# Interface mutations in a minibinder against a DUF2187 protein

The starting design is a helical minibinder of 91 residues, modelled against a DUF2187 domain-containing protein from Lactobacillaceae. All structures and binding effects described here are computed, and none is measured.

Target sequence: MKIANIKVGDKLQGHADEDMEHPFVGTVEKIYTNSVLIDITDYDQRDADNVTELNHKIVVAAKSLKKVAAK

Starting design: SEELRREVYGQLKVVLREMENNPPSSPGFARDLKLIESDVKELVRLMKKYEKVRGDADEVKEKFDEVVEKKDEESSERLIKLLKRLVKKVQ

Computed backbone of the complex, before any changes:
Amino acid sequence: MKIANIKVGDKLQGHADEDMEHPFVGTVEKIYTNSVLIDITDYDQRDADNVTELNHKIVVAAKSLKKVAAK
Amino acid sequence: SEELRREVYGQLKVVLREMENNPPSSPGFARDLKLIESDVKELVRLMKKYEKVRGDADEVKEKFDEVVEKKDEESSERLIKLLKRLVKKVQ
Repeated sequence: MKIANIKVGDKLQGHADEDMEHPFVGTVEKIYTNSVLIDITDYDQRDADNVTELNHKIVVAAKSLKKVAAK
Repeated sequence: SEELRREVYGQLKVVLREMENNPPSSPGFARDLKLIESDVKELVRLMKKYEKVRGDADEVKEKFDEVVEKKDEESSERLIKLLKRLVKKVQ
């Protein structure tokens, strides 16, 4: 996604292959020029230990973010 | 305590990824450093509470201050290298 389309409080899907094996969903806490700080809310249970170690916080590049699909 | 360890580890990862995703060549780098500074202050605060890395807190502050002053790849990489070492130490 483009940073201009992101605001604090948005719920977004992200990937961060260095820290998480699967896509996750979280809430935007801070916005930088090319990345955001995400508070992780939904994740694959195979990443549960990773989420615990990260204290539920992860920085994600804007290019690795997308809107949560509506269903 | 394990809670303090996780808080330090998580905050180390936050600052590390912020620095990696916002390199000196990026537009808005100087503006991003103001946002990152608050995360570095929180990191330093947590490190001072956690005995294993309490002695490293001043170095993190010093290396970040160098990035703010110089705004170059060399100072940024020095901070990134320090943060990676600390991630391993706390892991």

The binder meets the target with its first two helices and the loop between them. Helix 1 runs from a helical patch at target Thr52 to Leu54 onto strand residues Ser35, Leu37 and Val59, forming salt bridges with target Glu53, Glu18 and Asp19 along the way. The loop hydrogen-bonds to target Asn34 and Ser35, and helix 2 lies against target Lys30, Tyr32 and Thr33. Each mutant is compared with the reference, the best design up to that point.

## 1. V14I

Binder Val14, in helix 1, rests against target Leu37. V14I is predicted to reduce affinity and is not kept. The mutant cannot be placed reliably on the target, so there are no contacts to explain the loss. The extra methyl group may be hard to accommodate in the starting background.

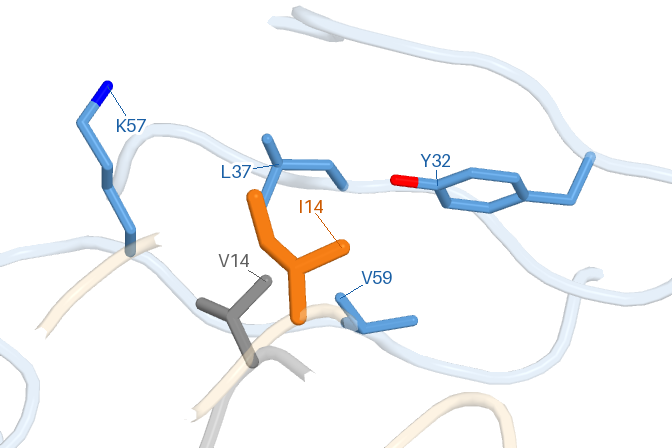
V14I with target Tyr32, Leu37, Lys57 and Val59, showing the old side chain in gray, the new one in orange and target residues in blue. Throughout, dashed lines are the polar contacts of just the one model drawn; the text goes by what most predictions agree on, which may be fewer bonds.

## 2. V87I

Binder Val87, in helix 4, has no persistent contact with the target. With V87I, modelled binding is about as strong as in the reference, which is retained. Ile87 also stays off the interface, which probably explains the tolerance, although binder Asn22 gains a contact with target Tyr32.

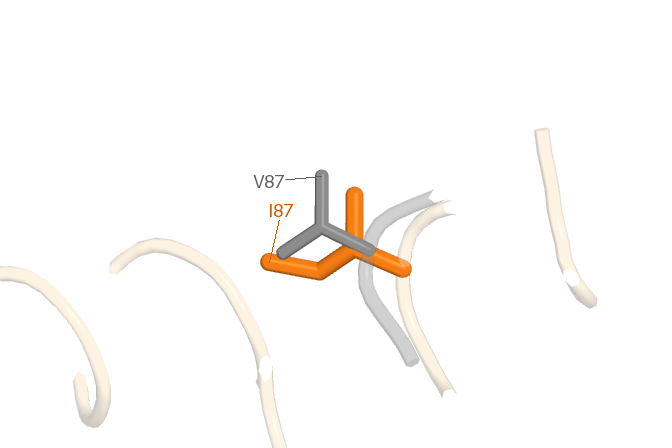
V87I, with no target residue near enough to be drawn.

## 3. E7Q

Binder Glu7, in helix 1, only grazes target Asn55. For E7Q, the computed result is a large gain in binding, and this mutant becomes the reference. Gln7 touches target Asn55 just as lightly, so the contacts do not explain the gain. Removing a negative charge may help near the target's acidic residues.

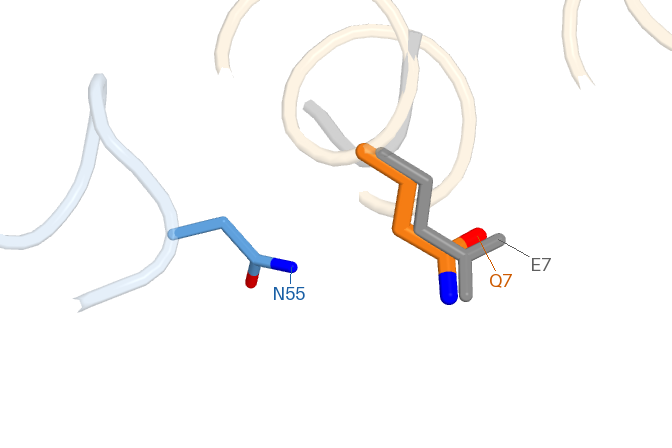
E7Q with target Asn55.

## 4. N22Y

Binder Asn22, in the loop, hydrogen-bonds to target Ser35 and the backbone of target Asn34. N22Y is predicted to reduce affinity sharply and is discarded. No dependable binding arrangement emerges. An aromatic ring probably cannot replace the small amide in these close polar contacts.

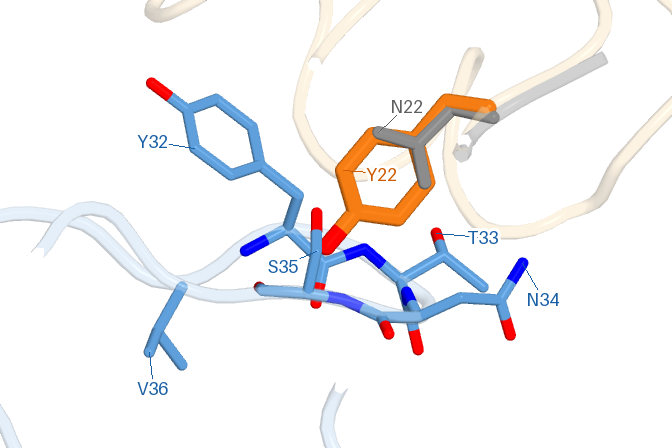
N22Y laid onto the earlier design's pose, with target Tyr32, Thr33, Asn34, Ser35 and Val36.

## 5. N21Y

Binder Asn21, at the end of helix 1, lies against target Ser35 and makes a backbone hydrogen bond to target Asn34. With N21Y, predicted binding is stronger than in the reference, which becomes E7Q+N21Y. Tyr21 keeps both interactions and also reaches target Val59, Val60 and Ala61. Covering this nonpolar stretch of strand is the likely benefit.

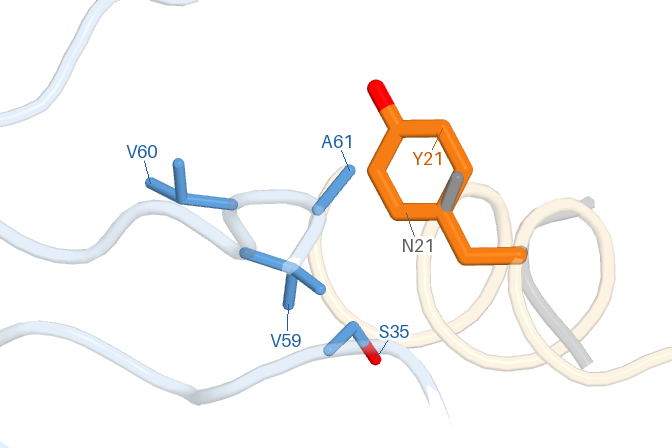
N21Y with target Ser35, Val59, Val60 and Ala61.

## 6. S26T

Binder Ser26, in the loop, hydrogen-bonds to target Asn34. For S26T, the computed result is a loss of binding, so serine stays. Thr26 keeps the hydrogen bond and adds contact with target Thr33, leaving the loss unexplained. Its branched side chain may suit the loop conformation less well.

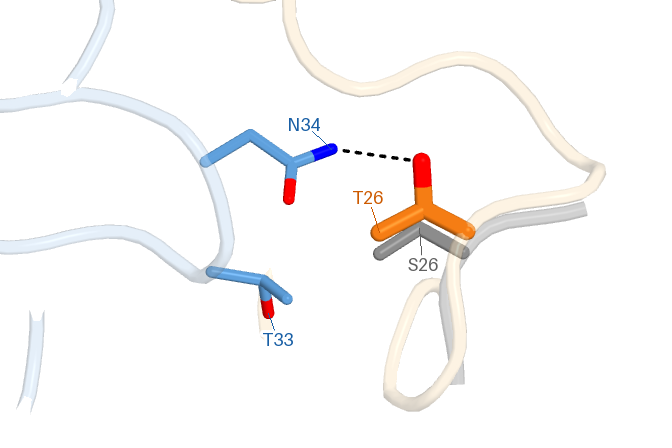
S26T with target Thr33 and Asn34.

## 7. R17M

Binder Arg17, in helix 1, forms salt bridges with target Glu18 and Asp19 and leans on target Val59. R17M is predicted to lower affinity greatly and is dropped. Met17 touches target Ile58 and Val59, but the salt bridges are gone. Binder Val14 also loses target Val59, and binder Tyr21 loses target Val60. Nonpolar contact apparently cannot replace charge pairing with this acidic loop.

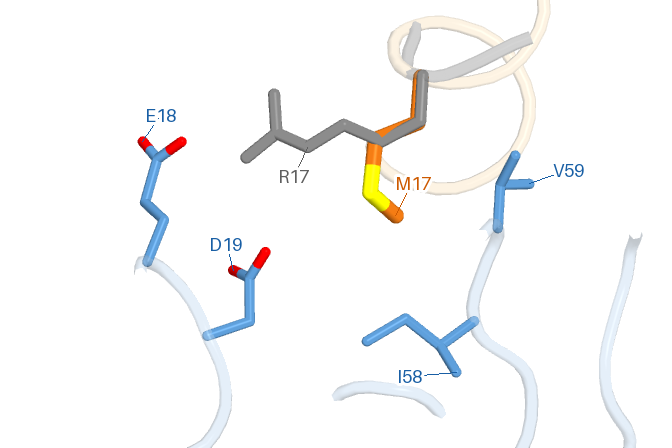
R17M with target Glu18, Asp19, Ile58 and Val59.

## 8. V87I

In E7Q+N21Y, binder Val87 of helix 4 makes no lasting target contact. With V87I, expected binding is about as strong as in the reference, and valine is kept. Ile87 likewise does not engage the target, consistent with a conservative change away from the interface.

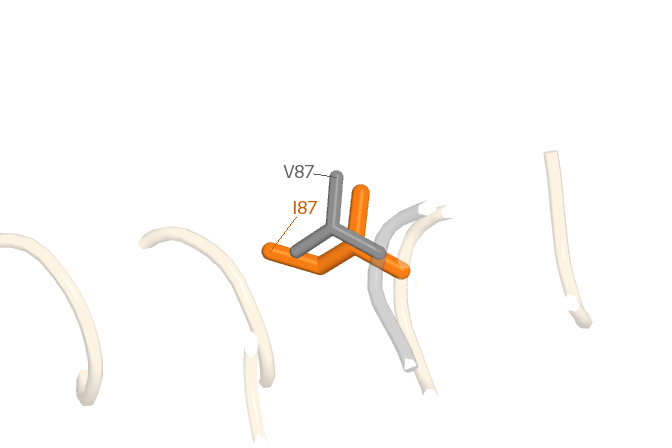
V87I, with no target residue close enough to appear.

## 9. R5K

Binder Arg5, early in helix 1, forms a salt bridge with target Glu53. For R5K, computed binding is roughly at parity with the reference, which stands. Lys5 makes no stable target contact, and binder Glu2 no longer sits near the like-charged target Glu53. The lost attraction and lost repulsion may cancel, or both may be minor.

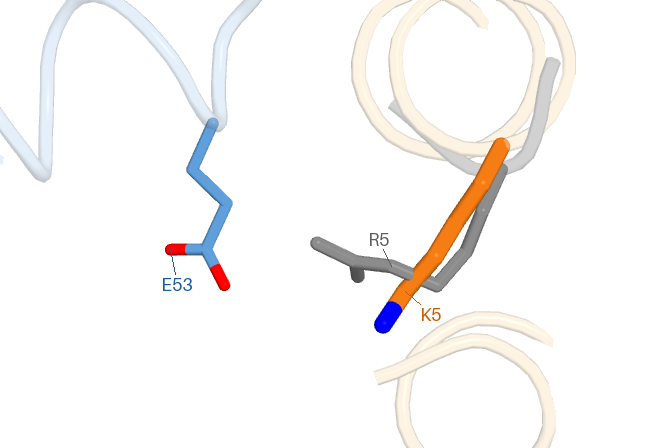
R5K with target Glu53.

## 10. E2D

Binder Glu2, in helix 1, places its negative charge near target Glu53. E2D is predicted to be about neutral for affinity and is not adopted. The shorter Asp2 has no regular target contact, suggesting that the original repulsion costs little.

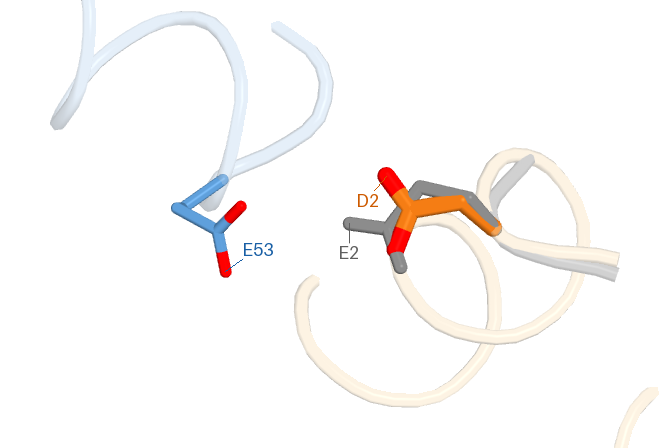
E2D with target Glu53.

## 11. R5Y

R5Y puts an aromatic ring in place of binder Arg5, the salt-bridge partner of target Glu53. Modelled binding is about as strong as in the reference, so arginine remains. Tyr5 lies against target Glu53 and hydrogen-bonds to it, while binder Glu2 is no longer close to that residue. Together with R5K, this suggests that the salt bridge is dispensable.

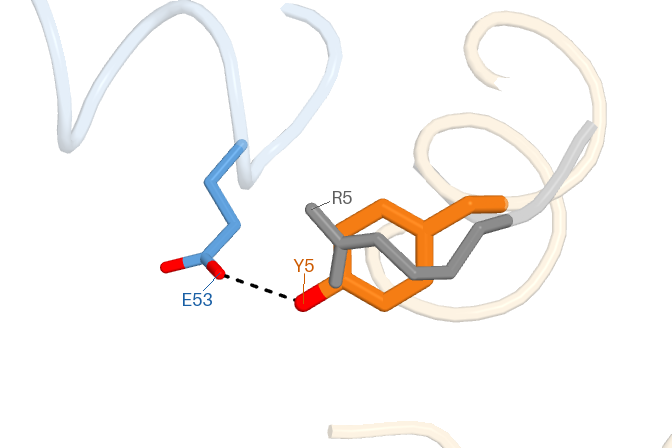
R5Y with target Glu53.

## 12. Y21D

Binder Tyr21 covers target Ser35, Val59, Val60 and Ala61, with a backbone hydrogen bond to target Asn34. For Y21D, the predicted result is a loss of binding, and tyrosine stays. Asp21 retains only the contacts with target Asn34 and Ser35, as asparagine does. This supports the inference that the ring's nonpolar reach matters, though the added charge may also contribute.

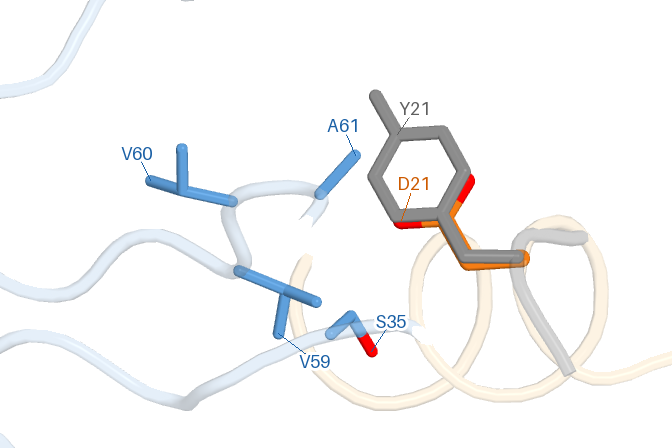
Y21D with target Ser35, Val59, Val60 and Ala61.

## 13. D39N

Binder Asp39, in helix 2, forms a salt bridge with target Lys30 and a hydrogen bond with target Tyr32. D39N is computed to reduce affinity and is set aside. Asn39 hydrogen-bonds to both residues. Elsewhere, binder Val14 gains contact with target Lys57, and binder Arg31 gains a hydrogen bond to target Thr33. These interactions apparently do not make up for the lost charge pair.

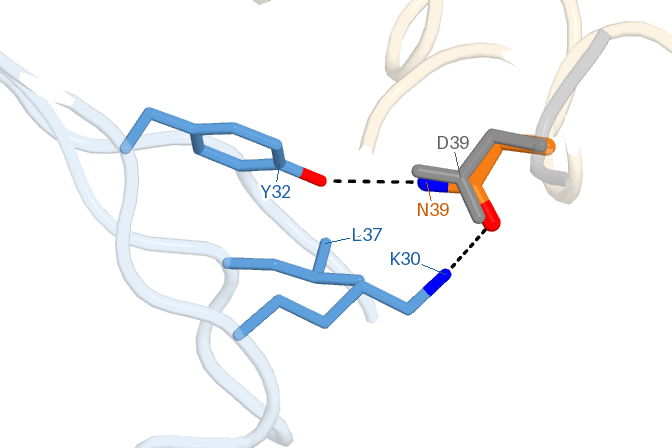
D39N with target Lys30, Tyr32 and Leu37.

## 14. D32N

Binder Asp32, in helix 2, sits against target Tyr32 and Thr33 and hydrogen-bonds to both the backbone and side chain of the latter. With D32N, predicted binding is far weaker than in the reference, which is unchanged. Asn32 keeps the hydrogen bonds and the contact with target Tyr32, but fits less closely against target Thr33. Binder Ser26 loses its hydrogen bond to target Asn34, while binder Leu35 gains a backbone hydrogen bond to target Lys30. These shifts only partly explain so large a loss. A carboxylate is probably the stronger acceptor here and may help position the neighbouring loop.

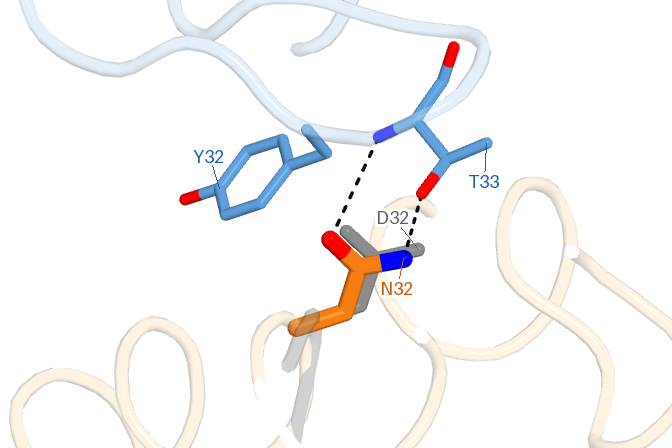
D32N with target Tyr32 and Thr33.

## 15. N22F

N22F replaces the amide of binder Asn22, which hydrogen-bonds to target Ser35 and the target Asn34 backbone. The computed result is a large loss of binding, and asparagine is retained. As with tyrosine, the mutant has no reliable placement on the target. Both results suggest that this loop position needs a compact polar group, though they do not separate added bulk from lost hydrogen bonds.

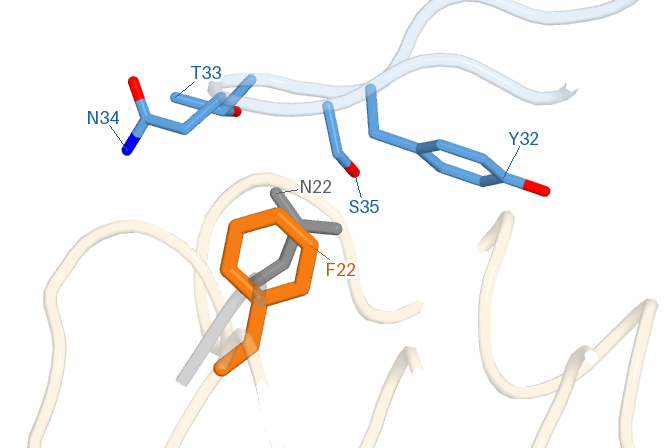
N22F with target Tyr32, Thr33, Asn34 and Ser35.

## 16. V14I

In E7Q+N21Y, binder Val14 touches target Leu37 and Val59. V14I is predicted to enhance affinity, and the reference becomes E7Q+V14I+N21Y. Ile14 keeps both contacts and extends to target Lys57, and binder Arg6 gains a backbone hydrogen bond to target Asn55. The same mutation is unfavorable in the starting design, so its effect depends on the background. One or both earlier mutations may settle helix 1 so that the extra methyl group fills space usefully.

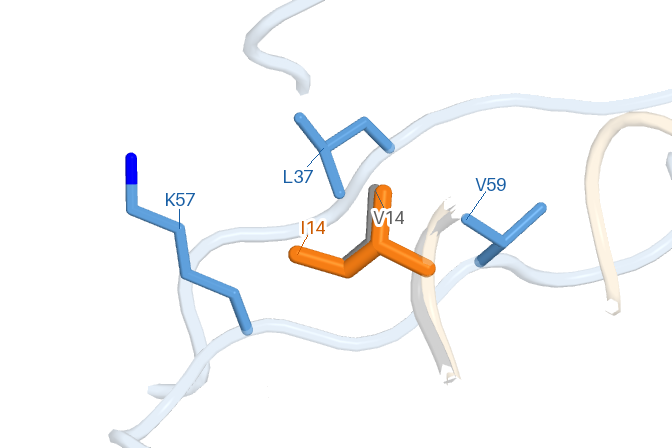
V14I with target Leu37, Lys57 and Val59.

## 17. E18L

Binder Glu18, in helix 1, lies against target Tyr32 and Val59 and hydrogen-bonds to the tyrosine. With E18L, modelled binding is about as strong as in the reference, so glutamate stays. Leu18 touches both residues without the hydrogen bond. Binder Leu35 gains a backbone hydrogen bond to target Lys30, while binder Arg6 loses its bond to target Asn55 and binder Asp32 loses contact with target Tyr32. Nonpolar packing may compensate for the missing polar interactions.

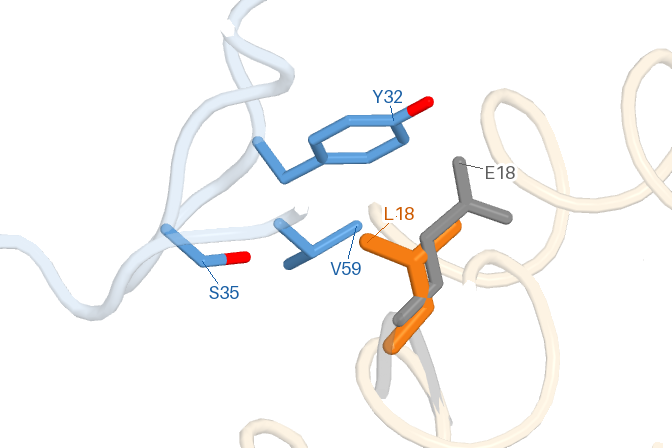
E18L with target Tyr32, Ser35 and Val59.

## The resulting design and the target's preferences

The best design overall is E7Q+V14I+N21Y. It is predicted to bind far better than the starting design, and its interface is modelled with confidence.

Final design: SEELRRQVYGQLKIVLREMEYNPPSSPGFARDLKLIESDVKELVRLMKKYEKVRGDADEVKEKFDEVVEKKDEESSERLIKLLKRLVKKVQ

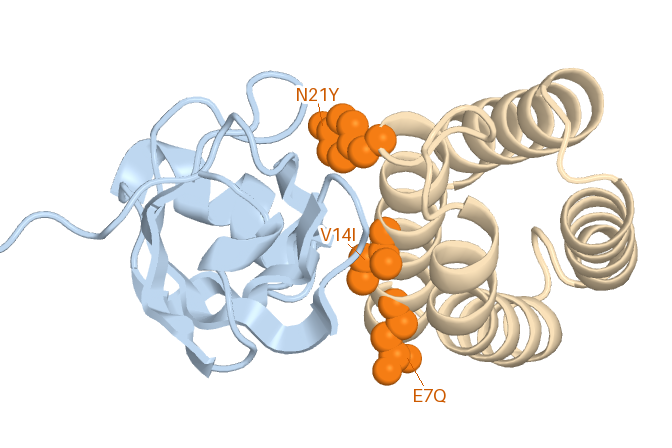
The whole final complex, with the target in pale blue, the binder in pale orange and side chains that differ from the start as orange spheres.

The predictions favor a binder that combines nonpolar coverage of the target's strands with well-matched polar groups around them. Binder position 21 does best with tyrosine, which spans target Val59 to Ala61. Position 14 benefits from isoleucine against target Leu37, Lys57 and Val59, although this is seen only with Gln7 and Tyr21 present. Neutral glutamine is strongly favored over glutamate at binder position 7, despite its marginal contact.

Among the polar positions tested, the predicted interface depends most on binder Arg17 for a positive charge beside target Glu18 and Asp19, binder Asn22 for a small amide at target Asn34 and Ser35, and binder Asp32 for a carboxylate at target Thr33. Binder Asp39, paired with target Lys30, and binder Ser26, bonded to target Asn34, also contribute. Binder positions 2, 5, 18 and 87 tolerate the substitutions tried without benefiting from them. The predictions argue against removing the binder's charge at 17, 32 or 39, and against placing an aromatic ring at 22, threonine at 26 or a short polar side chain at 21.